The target is a eukaryotic non-specific serine/threonine protein kinase.

Target sequence: MSRPAAATHFHKSKTLDNKYILGDEIGKGAYGRVYKGLDLDNGGVVAIKQVSLENIPQEDLNIIMQEIDLLKNLNHKNIVKYLGSLKTKTHLHIILEYVENGSLANIIKPTKFGPFPETLVAFYITQVLEGLVYLHEQGVIHRDIKGANILMTKEGRVKLADFGVATKLNEADLNTHSVVGTPYWMAPEAYD

Starting minibinder sequence: SKELYQRVIDRAEKLLERVPDDPELRAYIKEIIEELKEAKEKGIPPEDAKDAIFEVYDLEEKL

The predicted pose of the binder on its target:
């Protein structure tokens, strides 16, 4: 990275509800863009998913609100942490834990010709499975487990993300489905 | 606000300790530190200094 020349300039800017500063875009999703952000209270870096509410179909809004509801109630080292949300007339901002190294799909793809140690792969898979066990204990089925939805921290911790298609089972469904034993919904592509 | 700047300054100073043999990068980090100290002293709202603040975190992520 080259040296920037403008380090001495302060420019008028805006906050989100005096709680966050929006930084650079770091990704795009189906319903909006994802930005790096700063938490003004503790100085920590966050991810901010920004969703336009203008002309949004109700079906899409319901999916987004379902993701928020699911994430609010989850707390596990292998699940991306929900930190809060902020709604304006035009946008919904979902504040999430920032995961530095991005998705596993992007990390694995460039190493197609290089060795990827089997013990490291096993270490990542173990963490994915720990996250999945936790989700099942909470009655949550993540219907879209794939490399793009598996994030990794700088320290090598795996985080499951993107719960837009996940389903929360109610108690009646849990009791009914457990009678026959545990069916496995295992597609090899979904695990990648 | 002054506490936020001091946290970012402390992080940048720790970065400087980890980059012993790159004079150009060390000089750059020192410039960022001085800009943050100026912002803290003058009471600049953090959102108006966000480029300097995020640069510390971006460097920390790379190094």
């Amino acid at each position: 990275m080259s040296r920037p020349a403008a380090a001495t300039h302060f420019h008028k800017s805006k906050t989100l509800d005096n709680k966050y500063i929006l930084g650079d875009e770091i990704g795009k999703g189906a319903y909006g863009r994802v930005y790096k952000g700063l938490d003004l209270d503790n100085g920590g870096v966050v991810a901010i998913k920004q969703v336009s509410l203008e002309n949004i179909p109700q079906e899409d809004l319901n999916i987004i609100m379902q993701e928020i509801d699911l994430l609010k109630n989850l707390n596990h080292k292998n699940i991306v942490k929900y930190l809060g949300s902020l709604k304006t007339k035009t946008h919904l901002h979902i504040i999430l834990e920032y995961v530095e190294n991005g998705s596993l799909a992007n990390i694995i793809k460039p190493t197609k010709f290089g060795p990827f140690p089997e013990t490291l792969v096993a270490f990542y898979i173990t963490q994915v499975l720990e996250g999945l066990v936790y989700l099942h204990e909470q009655g949550v089925i993540h219907r879209d487990i794939k490399g793009a939805n598996i994030l990794m921290t700088k320290e090598g911790r795996v985080k499951l993300a993107d719960f837009g298609v996940a389903t929360k089972l109610n108690e009646a469904d849990l009791n009914t489905h457990s009678v026959v034993g545990t069916p496995y919904w295992m597609a090899p592509e979904a695990y990648d | 606000s002054k506490e936020l700047y001091q946290r970012v300054i402390d992080r940048a100073e720790k970065l400087l300790e980890r980059v012993p043999d790159d004079p150009e990068l060390r000089a750059y980090i020192k410039e960022i530190i001085e800009e943050l100290k100026e912002a803290k002293e003058k009471g600049i709202p953090p959102e108006d200094a966000k480029d300097a603040i995020f640069e510390v975190y971006d460097l920390e992520e790379k190094l």

All structures described here, and all gains, losses and ties in binding, are computed estimates rather than measurements.

## Variant 1

Does predicted binding get worse or better with the binder mutations p.Glu24Leu + p.Tyr28Phe? Worse, most likely, so the starting design remains the parent, on which the next variant is built.

In binder helix 2, position 24 has no stable contact before or after. Tyr28 rests against target Met1 and Pro4, whereas Phe28, lacking the hydroxyl, holds neither. That loss may explain the drop, although Leu24 could contribute.

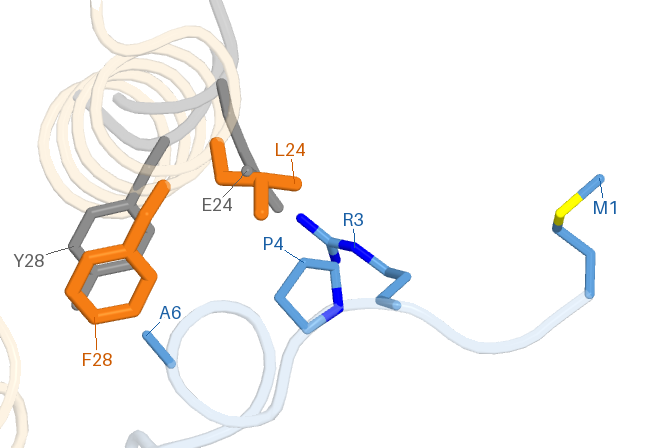
The p.Glu24Leu + p.Tyr28Phe sites, with old side chains in gray, new ones in orange, and target Met1, Arg3, Pro4 and Ala6 in blue. In every panel, a dashed line is a polar contact in that particular model; a bond that most other predictions lack is treated as absent in the text.

## Variant 2

What is the expected effect of p.Lys50Ala + p.Phe54Glu? It is expected to diminish binding greatly.

In binder helix 3, Lys50 lies against target Ile21 and hydrogen-bonds to the backbone of target Leu22. Phe54 covers target strand residues Gly23, Lys36, Gly37 and Leu38. The variant cannot be placed reliably, plausibly because alanine loses lysine's reach and glutamate puts charge on a surface suited to a ring.

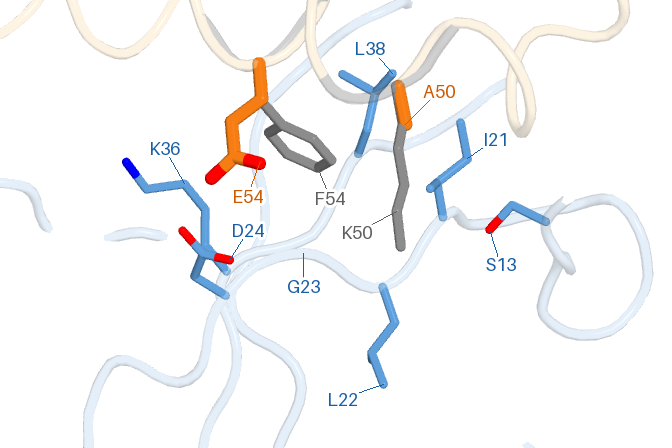
The p.Lys50Ala + p.Phe54Glu variant laid onto the parent's pose, near target Ile21, Leu22, Lys36 and Leu38.

## Variant 3

Does p.Glu47Asp + p.Asp48Glu weaken or strengthen modelled binding? It weakens it sharply.

The parent's Glu47 touches target Ser13, Lys14, Thr15 and Ile21, while its Asp48 hydrogen-bonds to the target backbone at His11 and Ser13. Both mutations preserve charge, yet no dependable binding mode emerges, suggesting that side-chain length matters along this target loop.

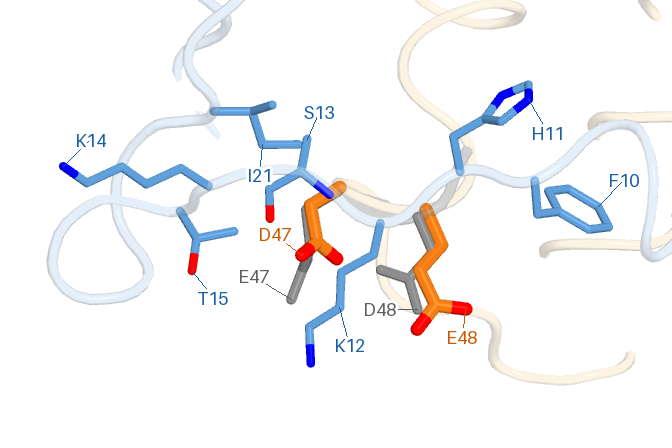
The p.Glu47Asp + p.Asp48Glu sites beside target Phe10 through Thr15 and Ile21.

## Variant 4

Is binding predicted to get worse or better with p.Glu47Ala + p.Lys50Ile + p.Glu61Lys? Much worse, most likely.

Binder Glu61, in helix 3, forms a salt bridge with target Lys36 and a hydrogen bond with target Tyr98. A lysine here could repel Lys36. However, the contacting side chains at binder positions 47 and 50 also change, and the resulting complex is too uncertain to interpret.

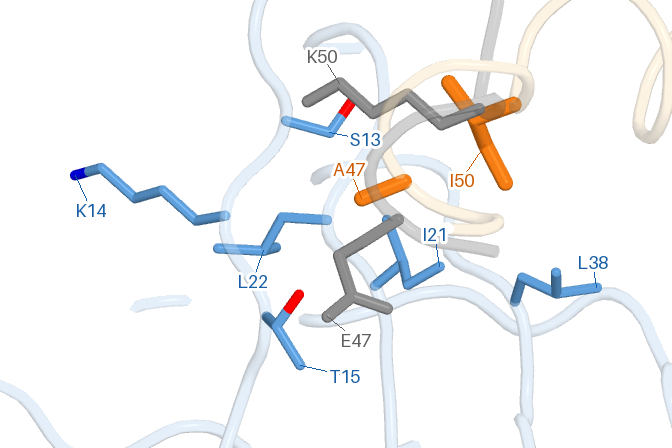
The p.Glu47Ala + p.Lys50Ile sites near target Ser13, Thr15, Ile21 and Leu22.

## Variant 5

What should p.Tyr28Phe + p.Glu61Ile do to binding? It is expected to diminish it severely.

No convincing placement is found. Isoleucine cannot reproduce Glu61's polar bonds to target Lys36 and Tyr98, which is a likely cause, though binder Phe28 also appeared in the milder decline of variant 1.

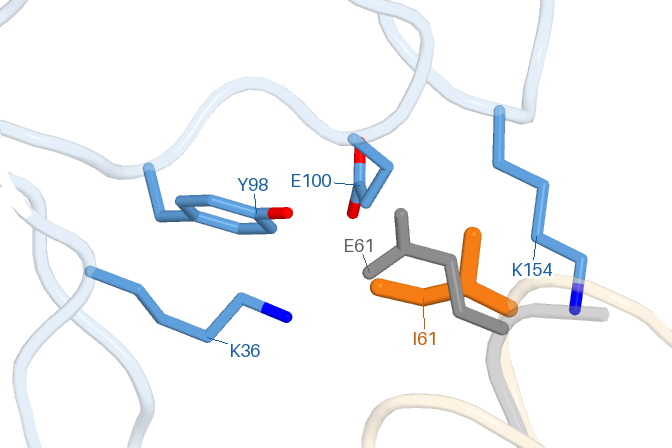
The p.Glu61Ile site with target Lys36, Tyr98, Glu100 and Lys154.

## Variant 6

Does p.Glu61Ala + p.Lys62Glu weaken or strengthen predicted binding? It weakens it greatly.

Binder Lys62 only grazes target Met1, whereas Glu61 pairs with target Lys36. The variant's position on the target is unresolved, and removal of the carboxylate at 61 is again the likelier explanation.

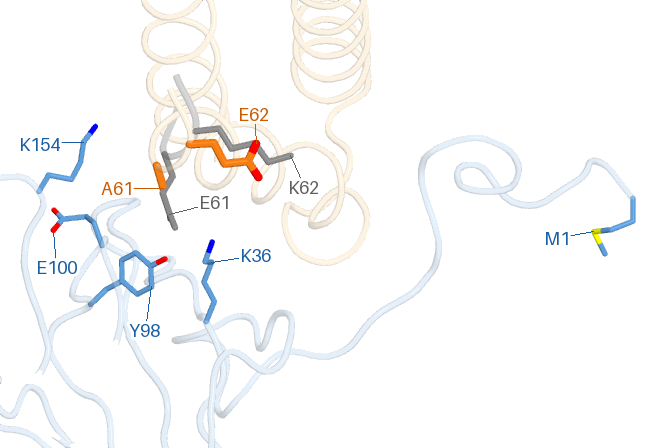
The p.Glu61Ala + p.Lys62Glu sites with target Met1, Lys36 and Tyr98.

## Variant 7

Does computed binding get worse or better with p.Glu35Asp + p.Glu61Asp + p.Lys62Arg? Most likely neither, and the parent stays.

Binder Asp61 keeps the bonds to target Lys36 and Tyr98, although its backbone no longer bonds to target Lys154. Asp35 trades packing against target Thr8 and Phe10 for glancing contact with Arg3 and Phe10, and binder Arg62 has no lasting partner. At 61, the acid appears to matter more than its length.

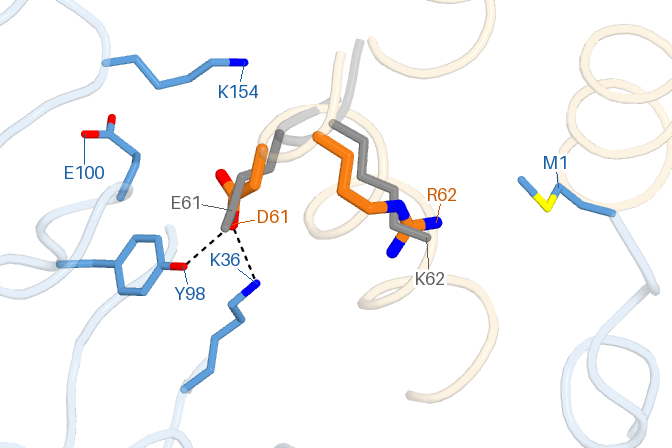
The p.Glu61Asp + p.Lys62Arg sites with target Met1, Lys36, Tyr98 and Lys154.

## Variant 8

What effect is expected from p.Glu31Leu + p.Ala39Phe + p.Glu61Val? Binding is expected to fall steeply.

The binder finds no reliable placement. Val61 cannot form the salt bridge, and a bulky Phe39 may crowd target Phe10, against which the small Ala39 fits. Binder Glu31 merely brushes target Arg3, making its replacement a less obvious cause.

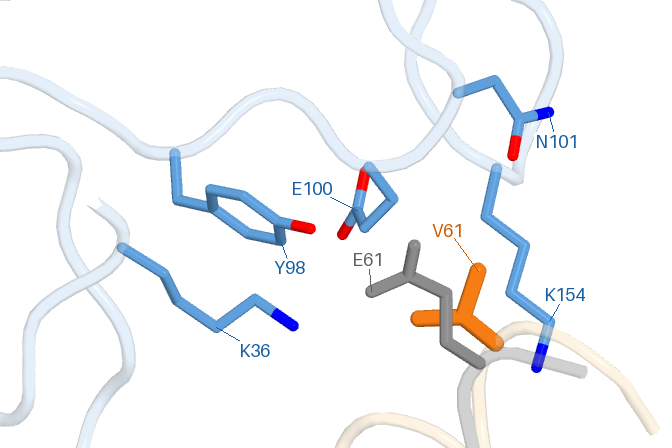
The p.Glu61Val site with target Lys36, Tyr98 and Lys154.

## Variant 9

Does p.Glu35Asp + p.Lys42Arg weaken or strengthen binding in the model? It strengthens it, and this variant becomes the parent.

In binder helix 2, Asp35 still leans on target Thr8 but gives up target Phe10. Arg42 lightly touches that ring, whereas Lys42 had no consistent partner. These small shifts do not clearly explain the gain.

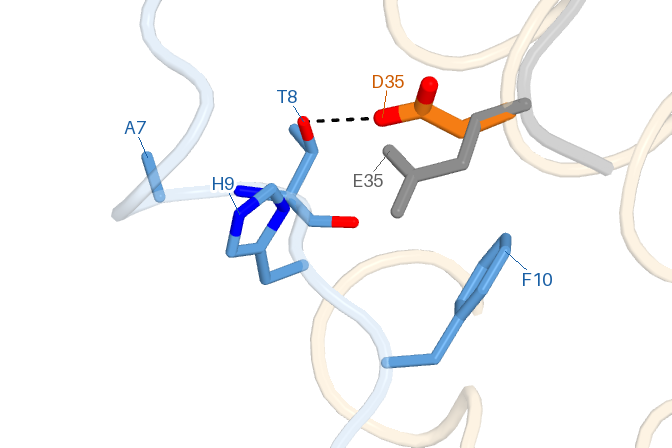
The p.Glu35Asp site beside target Ala7, Thr8, His9 and Phe10.

## Variant 10

Is predicted binding worse or better with p.Leu4Phe + p.Ile44Leu? Far worse, most likely.

Leu4, in binder helix 1, meets target Leu38, and Ile44, in a binder loop, meets target Phe10. Both replacements are hydrophobic, but the complex becomes uncertain. Size or branching may therefore matter at one or both sites.

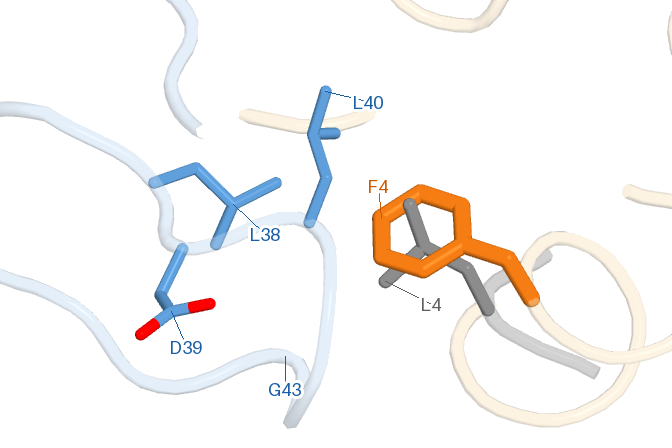
The p.Leu4Phe site with target Leu38, Asp39, Leu40 and Gly43.

## Variant 11

How is p.Asp48Arg + p.Asp58Ser expected to affect binding? It should diminish it greatly.

In this parent, Asp48 forms a salt bridge with target Lys12, and Asp58 with target Lys36. The variant removes both acids and yields no trustworthy complex. Arg48 may also repel target Lys12, and any relief from removing binder Asp58 near target Asp24 seems insufficient.

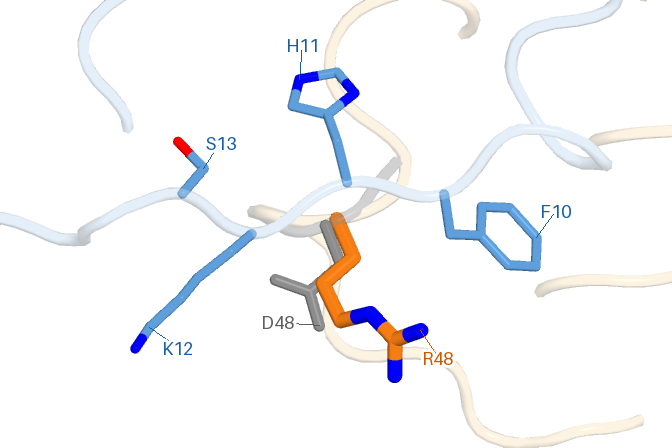
The p.Asp48Arg site with target Phe10, His11, Lys12 and Ser13.

## Variant 12

Does p.Phe54Tyr + p.Asp58Glu weaken or strengthen computed binding? It weakens it by a wide margin.

Binder Tyr54 retains most of the ring's packing and adds hydrogen bonds to the target backbone at Ile21 and Leu38, but loses target Leu22. Glu58 keeps the salt bridge to target Lys36. Elsewhere, the binder gains contacts with target Ser13, while its Glu47 leaves target Lys14. The contacts do not readily explain so large a drop, though burying a hydroxyl may cost more than its bonds repay.

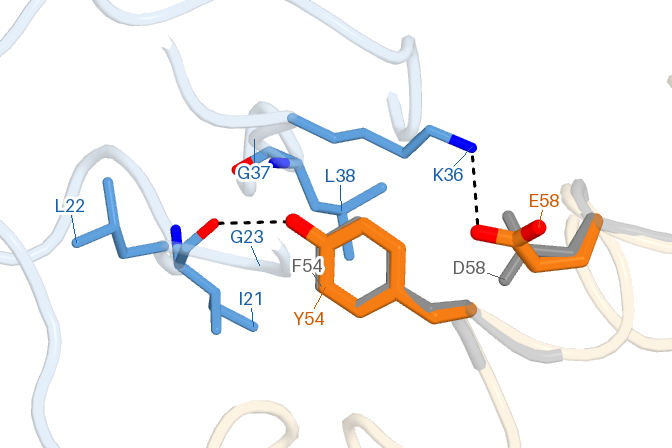
The p.Phe54Tyr + p.Asp58Glu sites with target Ile21, Gly23, Lys36 and Leu38.

## Variant 13

Does modelled binding get worse or better with p.Arg7Asn + p.Asp58Gln + p.Glu60Trp? Much worse, most likely.

In the parent, Arg7 hydrogen-bonds to the backbone of target Asn42, Asp58 pairs with target Lys36, and the backbone of Glu60 bonds to target Lys154. The variant cannot be positioned with confidence. Shorter reach, lost charge and added bulk are all possible causes.

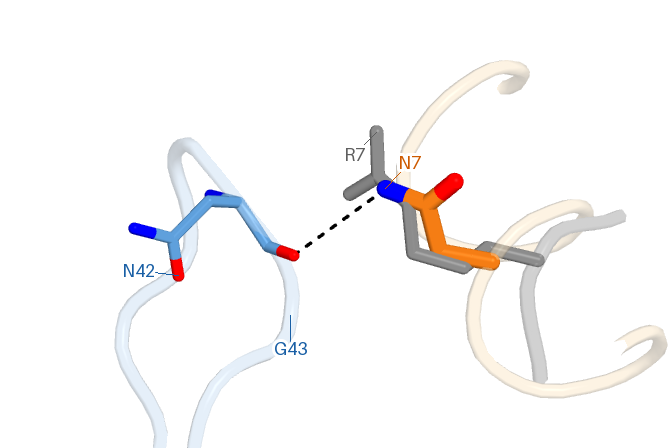
The p.Arg7Asn site beside target Asn42 and Gly43.

## Variant 14

What is the expected effect of p.Arg7Gln + p.Glu47Gln + p.Tyr57Leu? It is expected to enhance binding, and all three mutations pass into the parent.

Binder Gln7 keeps the hydrogen bond to target Asn42, and Gln47 preserves Glu47's packing, so charge seems dispensable there. Leu57 still contacts target Leu38 and Val45 but loses tyrosine's bond to the backbone of target Gly43, which binder Arg11 now engages. Binder Asp35 also gains a salt bridge with target Arg3, and Phe54 reaches target Ile21. No single mutation can be credited.

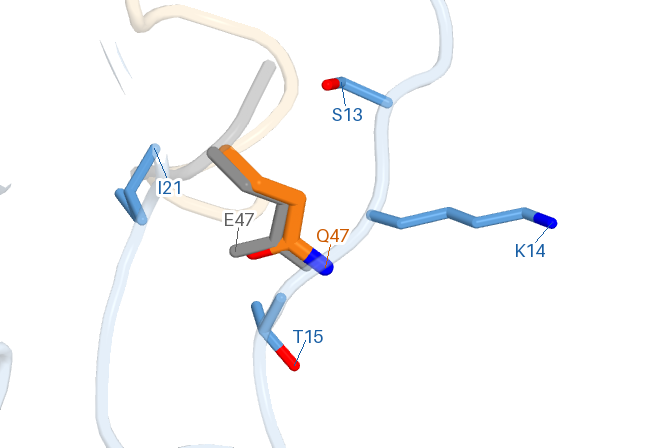
The p.Glu47Gln site with target Ser13, Lys14, Thr15 and Ile21.

## Variant 15

Does p.Phe54Met + p.Glu61Asp weaken or strengthen predicted binding? It weakens it.

Of the broad target patch beneath binder Phe54, methionine retains only Lys36. New contacts from binder Leu4 and Leu57 do not make up the difference. Asp61 loses the backbone bond to target Lys154 but keeps its side-chain bonds, as in the neutral variant 7, so the missing ring is the likelier cause.

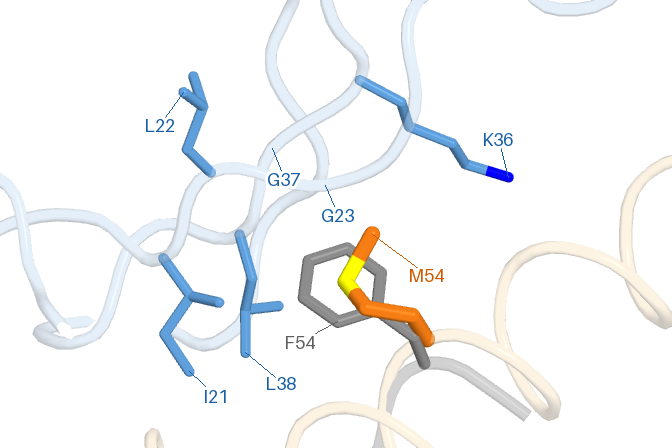
The p.Phe54Met site with target Ile21 through Gly23 and Lys36 through Leu38.

## Variant 16

Is binding computed to be worse or better with p.Leu4Ile + p.Arg11Gln + p.Pro46Val? Far worse, most likely.

Binder positions 4 and 46 both stay against target Leu40, and Val46 adds target Ile21. Gln11, however, loses the bond to target Gly43. Other binder residues lose contacts with target Phe10, Lys14 and Lys154 while gaining some with Ser13. Losing Arg11 or the rigid proline in helix 3 may shift how the binder sits.

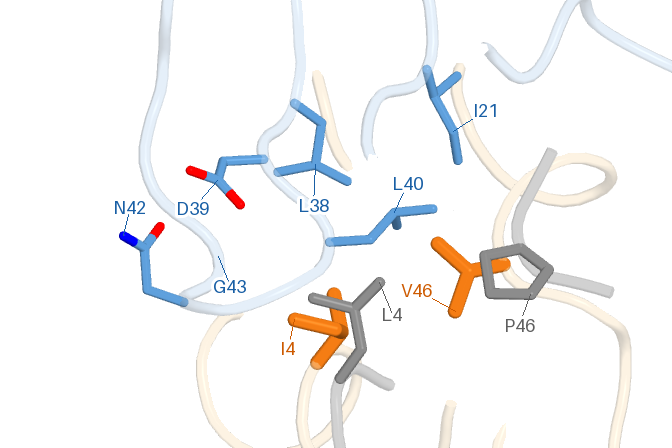
The p.Leu4Ile + p.Pro46Val sites with target Ile21, Leu38 and Leu40.

## Variant 17

What should p.Val8Phe + p.Glu61Asp do to binding? It is expected to enhance it, making this the new parent.

Binder Val8 has no persistent contact, but the larger Phe8 reaches from helix 1 to target Leu38. Asp61 preserves Glu61's interactions, while Phe54 loses touch with target Leu22. The added hydrophobic packing plausibly drives the gain, although Phe8 is not tested alone.

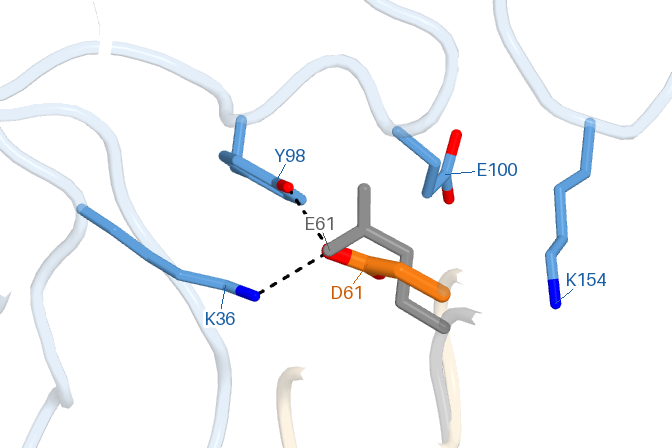
The p.Glu61Asp site with target Lys36, Tyr98, Glu100 and Lys154.

## Variant 18

Does p.Glu38Pro + p.Arg42Ser weaken or strengthen modelled binding? It weakens it sharply.

Binder Glu38 rests against target Phe10, which binder Arg42 also skims. The variant has no well-defined binding mode. Proline lacks a backbone amide hydrogen and may distort helix 2, while serine is probably too short to reach the ring.

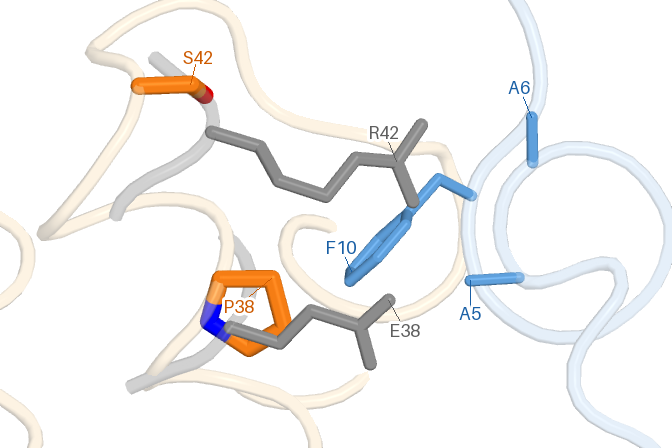
The p.Glu38Pro + p.Arg42Ser variant laid onto the parent's pose, near target Ala5, Ala6 and Phe10.

## The resulting design

Variant 17 is the best overall, with predicted binding far better than the starting design's. It carries p.Arg7Gln + p.Val8Phe + p.Glu35Asp + p.Lys42Arg + p.Glu47Gln + p.Tyr57Leu + p.Glu61Asp.

Final sequence: SKELYQQFIDRAEKLLERVPDDPELRAYIKEIIEDLKEAKERGIPPQDAKDAIFEVLDLEDKL

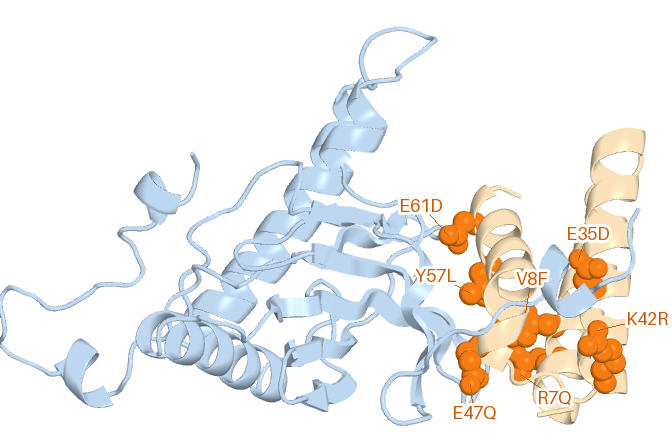
The final complex, with the target in pale blue, the binder in pale orange, and side chains that differ from the start as orange spheres.

## What does this target want from a binder?

The predictions favor hydrophobic cover over the target strands around Leu38, supplied by binder Phe54, Leu57 and Phe8. They also favor an acid, either Asp or Glu, at binder position 61 facing target Lys36 and Tyr98, with binder Asp58 sharing that lysine.

Along the target loop from Phe10 to Thr15, the favored binder surrounds the ring with Glu38, a small Ala39, Ile44 and Ala49. It follows the loop with Asp48 and a glutamine or glutamate at 47. Binder Gln7, Arg11 and Lys50 supply hydrogen bonds to the target backbone elsewhere.

The predictions disfavor variants that remove the acid at binder position 58 or 61, replace Phe54 or Asp48, shorten residue 47, enlarge Ala39 or put proline at 38. Because every variant combines mutations, each of these single-position preferences remains an inference.